The target is the TubC N-terminal docking domain-containing protein from Thiomonas.

Target sequence: MNDDIESVYYRLRRAGLVLRVERGALRVSPRNRVTPELQALIAQNRQALIAYLQSRAADARRLELISAEDLLRQSEQAEAAAIALIERIRAEVRSLPF

Starting minibinder sequence: MEKSIEELVEELEELGEKIKDKPNAPFRKEGLKHGFLFGERYERGKLSKKEKRRMKNRLKRWISVFEETLKQ

Folding the sequences together gives this model.
Amino acid sequence: MNDDIESVYYRLRRAGLVLRVERGALRVSPRNRVTPELQALIAQNRQALIAYLQSRAADARRLELISAEDLLRQSEQAEAAAIALIERIRAEVRSLPF
Amino acid sequence: MEKSIEELVEELEELGEKIKDKPNAPFRKEGLKHGFLFGERYERGKLSKKEKRRMKNRLKRWISVFEETLKQ
């Protein structure tokens, strides 16, 4: 039932909306794609969306501090961990006594 | 036909929404963060041909991970 703010953000992006924070205010475009349903979703989450977008911008600014190679290596490590988890789950399913 | 970095990020984001309720996907948030950072790095900096190819491969790997998670 409860969507975290990341899920709300990605739902808005899938609807074709661009979200930005300008001087502490949330800006959404293009307005012709903002349905009443999406407008309610935005209003209900306005402050959380602002905080989330500011966090994403901070992450993006930190890219100046790391090399492309370091970013690629971090991703490779995270991918390997995710793949290992999937494989472990599959092995456990195959091993079930049923 | 080769997908752009932007198209791969969009595909990953769509898959991420589809797996949000899967019980064994703790990597979902991390995969989405990497997709975001790759997209931002691609727009901000000059990347060598090798770096662009590696970033696309990383995104394709995350997409494959999310697709496998959907099968659970």
């Amino acid at each position: 039932m409860n969507d975290d703010i990341e899920s709300v953000y990605y739902r808005l992006r899938r609807a074709g909306l661009v979200l930005r924070v300008e001087r502490g205010a949330l800006r959404v475009s293009p307005r012709n794609r903002v349905t009443p349903e999406l407008q309610a979703l935005i209003a209900q989450n306005r402050q959380a969306l602002i905080a989330y977008l500011q966090s994403r911008a901070a992450d993006a600014r930190r890219l100046e501090l790391i090399s492309a190679e370091d970013l690629l290596r971090q991703s490779e490590q995270a991918e390997a961990a995710a793949i290992a988890l999937i494989e472990r789950i599959r092995a456990e399913v195959r091993s079930l006594p049923f | 036909m080769e997908k752009s970095i932007e198209e791969l990020v969009e595909e990953l984001e769509e898959l991420g929404e589809k797996i949000k309720d899967k019980p064994n996907a703790p990597f979902r948030k991390e995969g989405l963060k990497h997709g975001f950072l790759f997209g931002e790095r691609y727009e901000r900096g000059k990347l060598s041909k090798k770096e662009k190819r590696r970033m696309k491969n990383r995104l394709k790997r995350w997409i494959s991970v999310f697709e496998e998670t959907l099968k659970q």

All structures and outcomes described here are computed by a structural model and have not been verified by experiment.

## Candidate 1

With K33G/E51P/V65N, the binder is far less likely to bind, by the model. In the starting design, binder Val65 in helix 3 rests against target Ile83, while Lys33 (helix 2) and Glu51 (helix 3) only graze target Asp59 and Ala68. The candidate has no reliable bound arrangement. Glycine and proline can destabilize helices, and asparagine is a poor partner for isoleucine, but these effects cannot be separated.

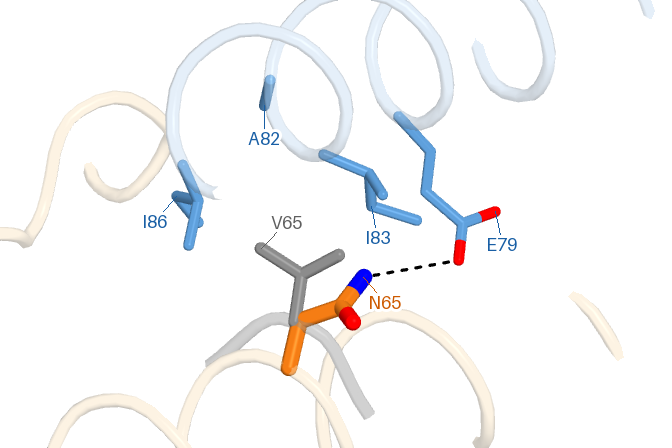
V65N near target Glu79, Ala82, Ile83 and Ile86, with the old side chain gray, the new one orange and target residues blue. The close-ups each come from a single predicted structure, whose polar contacts are dashed; the text follows the consensus of the predictions, so the two can differ.

## Candidate 2

K29A is predicted to bind worse. Binder Lys29, in helix 2, lies against target Glu6, whereas alanine keeps no consistent contact. Binder Arg41 and Met55 gain contacts with target Leu63 and Ala68, respectively, but these apparently do not make up for removing a long, positive side chain beside an acidic one.

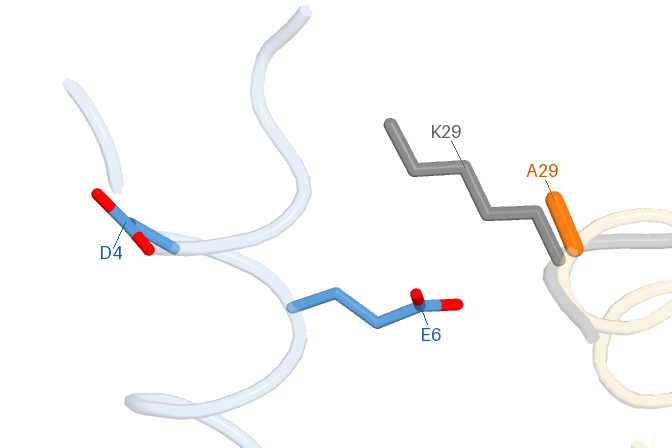
K29A with target Asp4 and Glu6.

## Candidate 3

H34D greatly weakens the modelled interaction. Binder His34, in helix 2, sits against target Gln74 and Ser75, and with aspartate the model cannot place the binder dependably. A short, negative side chain probably covers this surface poorly, and the surrounding target helix is already acidic.

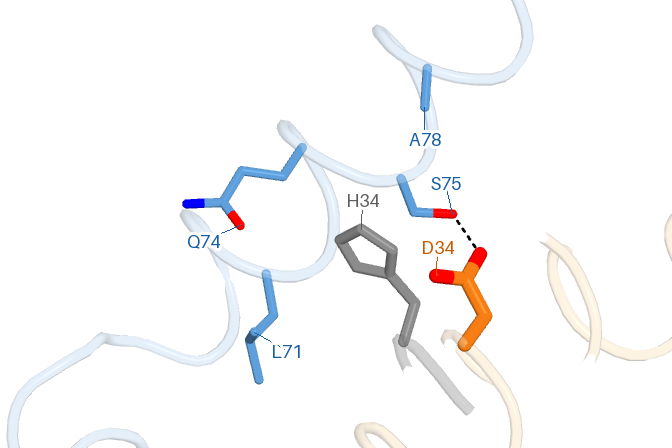
H34D with target Leu71, Gln74, Ser75 and Ala78.

## Candidate 4

R54W is predicted to be severely damaging. From helix 3, binder Arg54 forms salt bridges with target Glu69 and Glu76 and leans on Leu72. Tryptophan leaves the complex without a well-defined structure. Its ring could in principle cover leucine but cannot pair with the glutamates, which suggests that positive charge matters here.

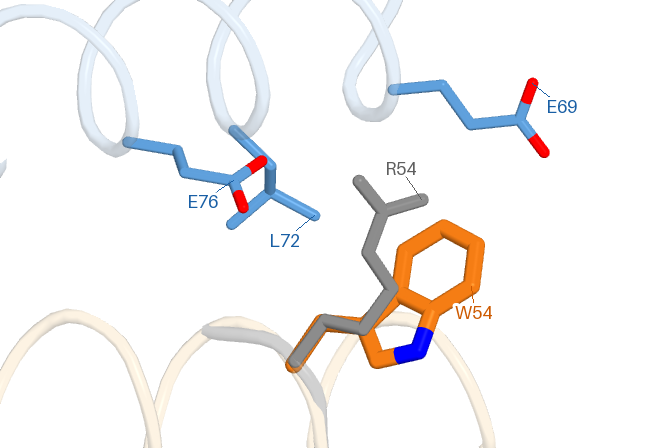
R54W with target Glu69, Leu72 and Glu76.

## Candidate 5

E40W makes binding less likely, by the model. Binder Glu40, in helix 2, contacts target Ala60. Tryptophan extends this to Ala57 and Glu64, with a hydrogen bond to the latter. Binder Leu37 also reaches target Ala60, while binder Arg41 loses target Ala68. The contacts do not clearly explain the decline, but a larger footprint alone is evidently insufficient.

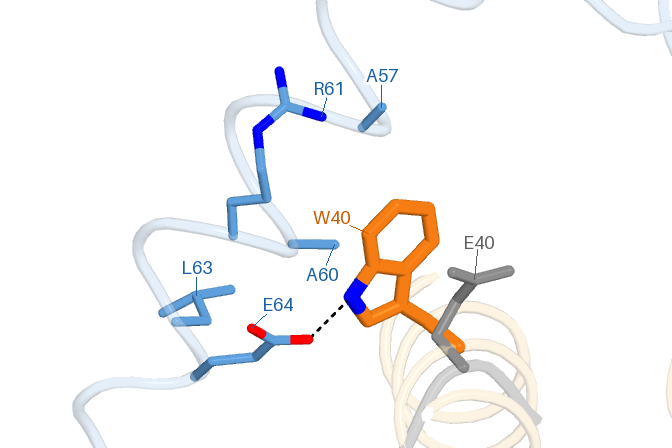
E40W with target Ala57, Ala60, Arg61, Leu63 and Glu64.

## Candidate 6

L32M/F38Q/T69I is predicted to bind far worse. In the parent sequence, helix 2 places Leu32 against target Tyr10 and Phe38 against target Leu71, Leu72 and Ser75, while Thr69 in helix 3 just brushes target Ile86. No trustworthy complex emerges after the edits. Putting a polar amide against the leucines is a plausible cause, although F38Q is not tested alone.

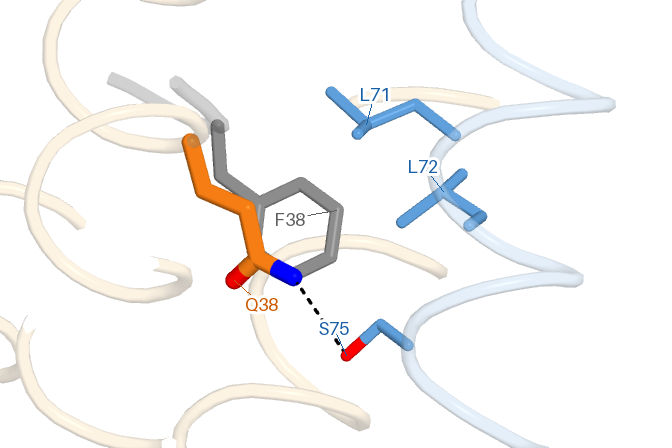
F38Q with target Leu71, Leu72 and Ser75.

## Candidate 7

Under E13V/L37M/R61M, the modelled interaction gets much weaker. Binder Glu13, in helix 1, contacts target Tyr10 and forms a salt bridge with target Arg13. Binder Leu37, in helix 2, nestles against target Asp59, Leu63 and Leu71, and Arg61, in helix 3, only skims target Glu79 and Ile83. The candidate's placement is uncertain, and either the lost charges or the reshaped hydrophobic contact could be responsible.

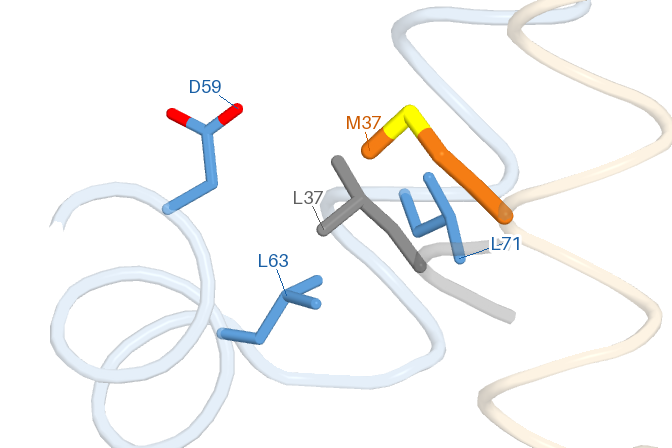
L37M with target Asp59, Leu63 and Leu71.

## Candidate 8

E13A leaves the binder far less likely to bind, by the model, and without a settled position on the target. Alanine lacks both the reach that binder Glu13 uses to meet target Tyr10 and the charge that pairs with target Arg13. Since alanine is well suited to helices, the loss probably reflects those interactions. The same position may also have contributed to the previous result.

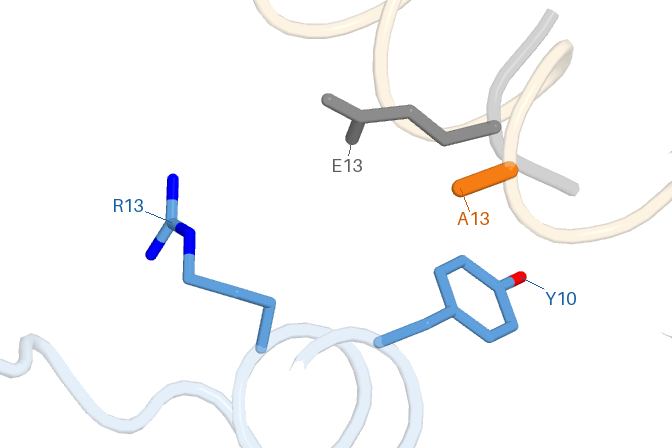
E13A with target Tyr10 and Arg13.

## Candidate 9

R41M is predicted to be advantageous. Binder Arg41, in helix 2, contacts target Ala68, and methionine adds Leu63 and Leu71. A flexible, uncharged side chain appears to suit this hydrophobic patch better than a charged one. Elsewhere, binder Arg61 gains contact with target Ile83, and binder Arg44 loses its salt bridge with target Glu64. R41M is carried forward into the parent sequence.

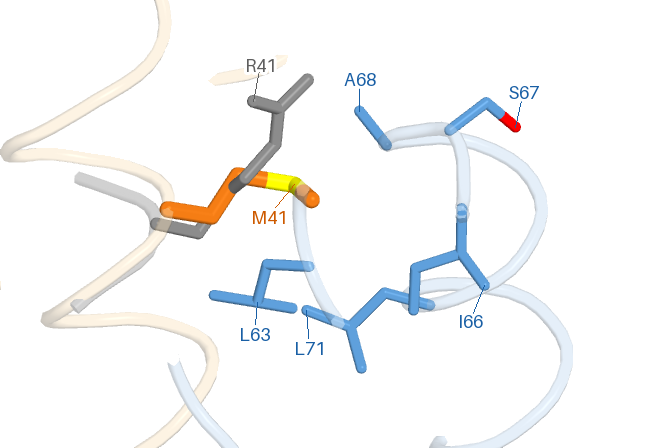
R41M with target Leu63, Ile66, Ser67, Ala68 and Leu71.

## Candidate 10

H34F is predicted to bind much worse than the new parent sequence. Where binder His34 meets target Gln74 and Ser75, phenylalanine yields no dependable binding geometry. It keeps an aromatic ring but cannot form side-chain hydrogen bonds, so a purely nonpolar ring seems a poor match for these polar neighbours.

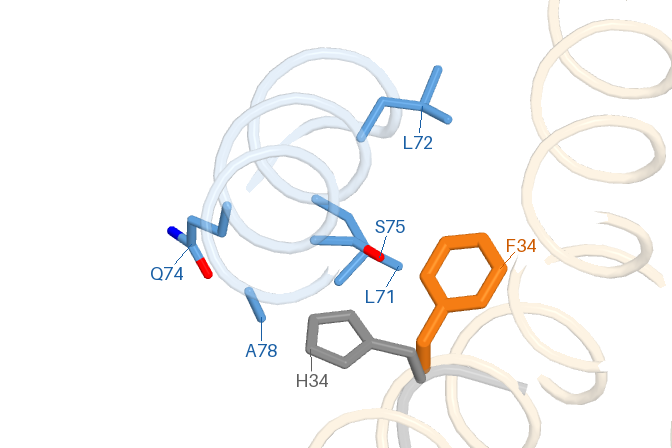
H34F with target Leu71, Leu72, Gln74, Ser75 and Ala78.

## Candidate 11

The helix 3 edits E51F/R58I/W62F are predicted to be highly damaging. Binder Phe51 broadens the contact of Glu51 with target Ala68 to include Glu69 and Leu72. However, Ile58 touches target Ser75 and Glu76, giving up the Leu72 contact and Glu79 salt bridge of Arg58. Phe62 keeps target Ala78 and Glu79 but loses the Ala82 contact of Trp62 and its hydrogen bonds to Ser75 and Glu79. Binder His34 and Arg61 pick up polar bonds to those last residues, apparently without compensating. No single edit can be blamed.

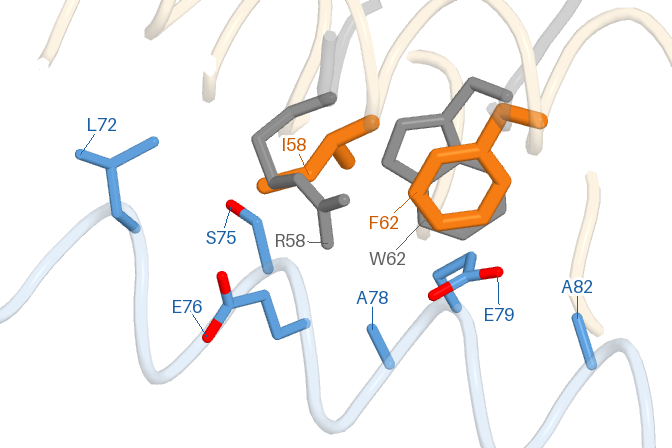
W62F and R58I with target Leu72, Ser75, Glu76, Ala78, Glu79 and Ala82.

## Candidate 12

H34Y strengthens the modelled interaction. Binder Tyr34 retains the histidine's contacts with target Gln74 and Ser75, adds Leu71 and hydrogen-bonds to the Gln74 backbone, although binder Arg28 loses a salt bridge with target Glu6. Tyrosine differs from the phenylalanine of candidate 10 only by a hydroxyl. Together with the aspartate result, this suggests that the site favors a ring capable of hydrogen bonding. H34Y joins R41M in the parent sequence.

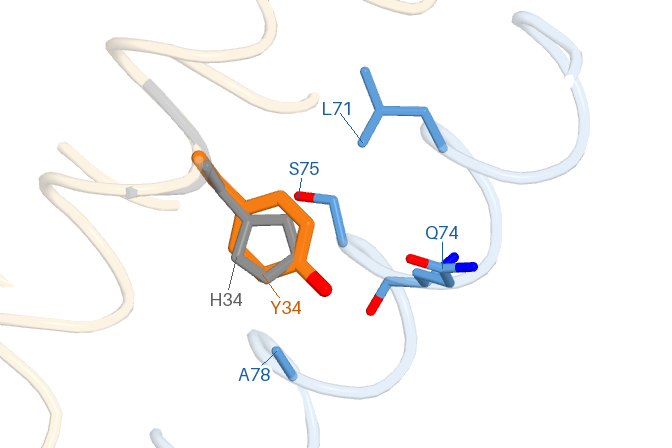
H34Y with target Leu71, Gln74, Ser75 and Ala78.

## Candidate 13

R61Q is predicted to be tolerated, with essentially no change. Binder Gln61, in helix 3, lies against target Glu79 and Ile83 just as arginine does, so positive charge seems dispensable here. The parent sequence keeps Arg61.

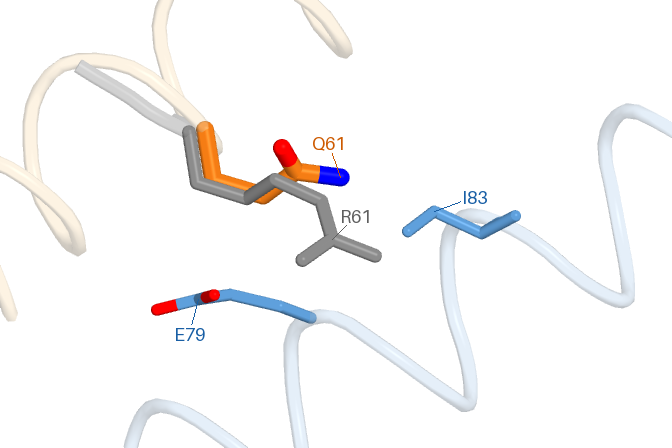
R61Q with target Glu79 and Ile83.

## Candidate 14

With E17Q, the binder is about as likely to bind as before, by the model. Binder Glu17, in helix 1, contacts target Ser7 and Tyr10, whereas glutamine only grazes Ser7. Binder Arg28 regains its salt bridge with target Glu6. Either these changes offset each other or position 17 contributes little, and the edit is not kept.

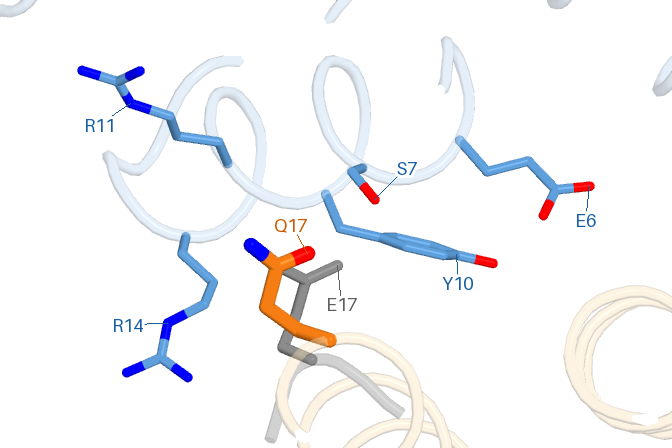
E17Q with target Glu6, Ser7, Tyr10, Arg11 and Arg14.

## Candidate 15

Y34F/R54F/R61I is predicted to bind far worse. Binder Phe34 retains only target Ser75, losing Leu71, Gln74 and the backbone hydrogen bond. Phe54 stays against target Leu72 but lacks the salt bridge to Glu69, and Ile61 keeps target Glu79 but not Ile83. Binder Phe27 also trades target Ile86 for Ala81. The losses at binder positions 34 and 54 agree with candidates 10 and 4, though their individual shares are unknown.

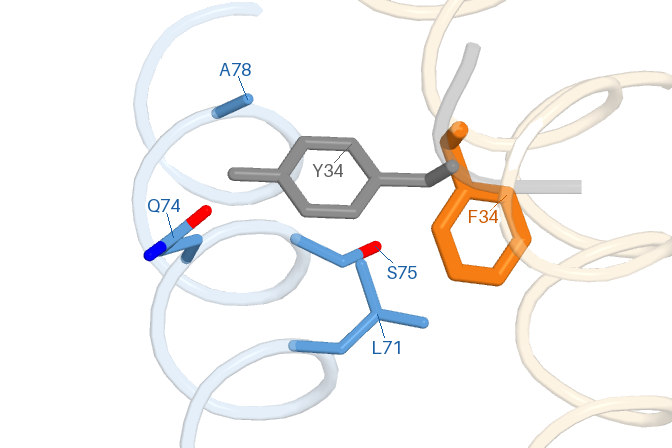
Y34F with target Leu71, Gln74, Ser75 and Ala78.

## Candidate 16

The helix 3 edits R58Q/R61Q/E68R make binding more likely, by the model. Binder Gln58 exchanges the salt bridges of Arg58 with target Glu76 and Glu79 for a hydrogen bond to Glu79, while resting against Ser75 and Glu76. Gln61 keeps target Glu79 but loses Ile83. Binder Glu68 pairs with target Arg90, whereas Arg68 pairs with Glu87, despite lying near the like charge of Arg90.

Elsewhere, binder Lys20 replaces Arg28 in hydrogen bonding to target Ser7, and binder Met55 gains target Ala68 and Leu72. Because R61Q alone is neutral, the gain probably involves R58Q, E68R or the combination. All three edits are kept.

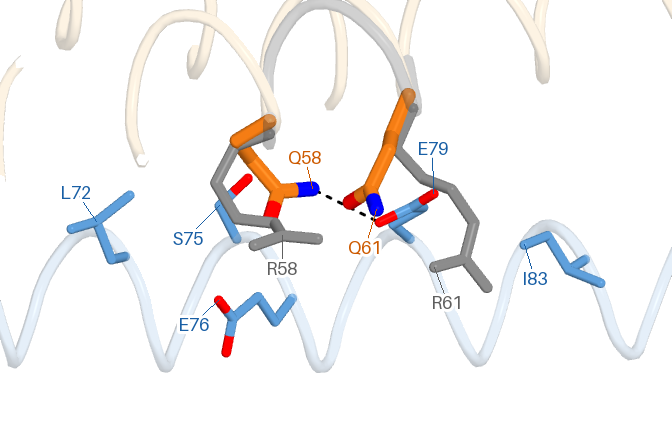
R58Q and R61Q with target Leu72, Ser75, Glu76, Glu79 and Ile83.

## Final design and target preferences

The best design is candidate 16, which carries H34Y/R41M/R58Q/R61Q/E68R. It is predicted to bind far better than the starting design, with a confidently modelled interface.

Final sequence: MEKSIEELVEELEELGEKIKDKPNAPFRKEGLKYGFLFGEMYERGKLSKKEKRRMKNQLKQWISVFERTLKQ

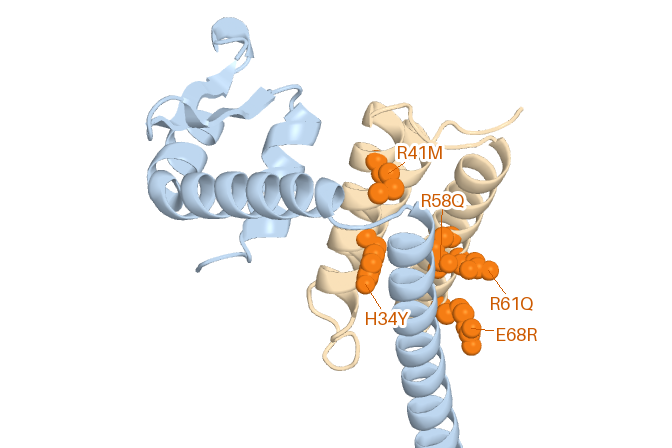
The final complex, with the target pale blue, the binder pale orange and side chains that differ from the start as orange spheres.

The predictions favor a hydrophobic centre bordered by matched polar groups. Binder Leu37, Phe38 and Met41 together cover target Leu63, Ala68, Leu71 and Leu72, with methionine preferred to arginine at position 41. Binder position 34 favors a hydrogen-bonding ring, with tyrosine the best of those tried. Further along the target helix, binder Trp62 contacts Ala78, Glu79 and Ala82 and hydrogen-bonds to Ser75, while binder Phe27 covers Ala82, Leu85 and Ile86. The roles of Phe27, Leu37, Phe38 and Trp62 are inferred mainly from contacts, since none is edited alone.

Around this centre, the predictions favor binder Arg54 facing target Glu69 and Glu76, binder Lys29 beside target Glu6, and binder Glu13 against target Tyr10, although its salt bridge with target Arg13 is absent from the final model. Binder positions 17 and 61 tolerate glutamine, while Gln58 and Arg68 are supported only in combination.

The edits to avoid, by the model, are alanine at binder position 13 or 29, aspartate or phenylalanine at 34, and tryptophan at 40 or 54. Added hydrophobic contact appears useful where the target presents leucines, provided it does not cost a hydrogen bond or charge pairing that the interface depends on.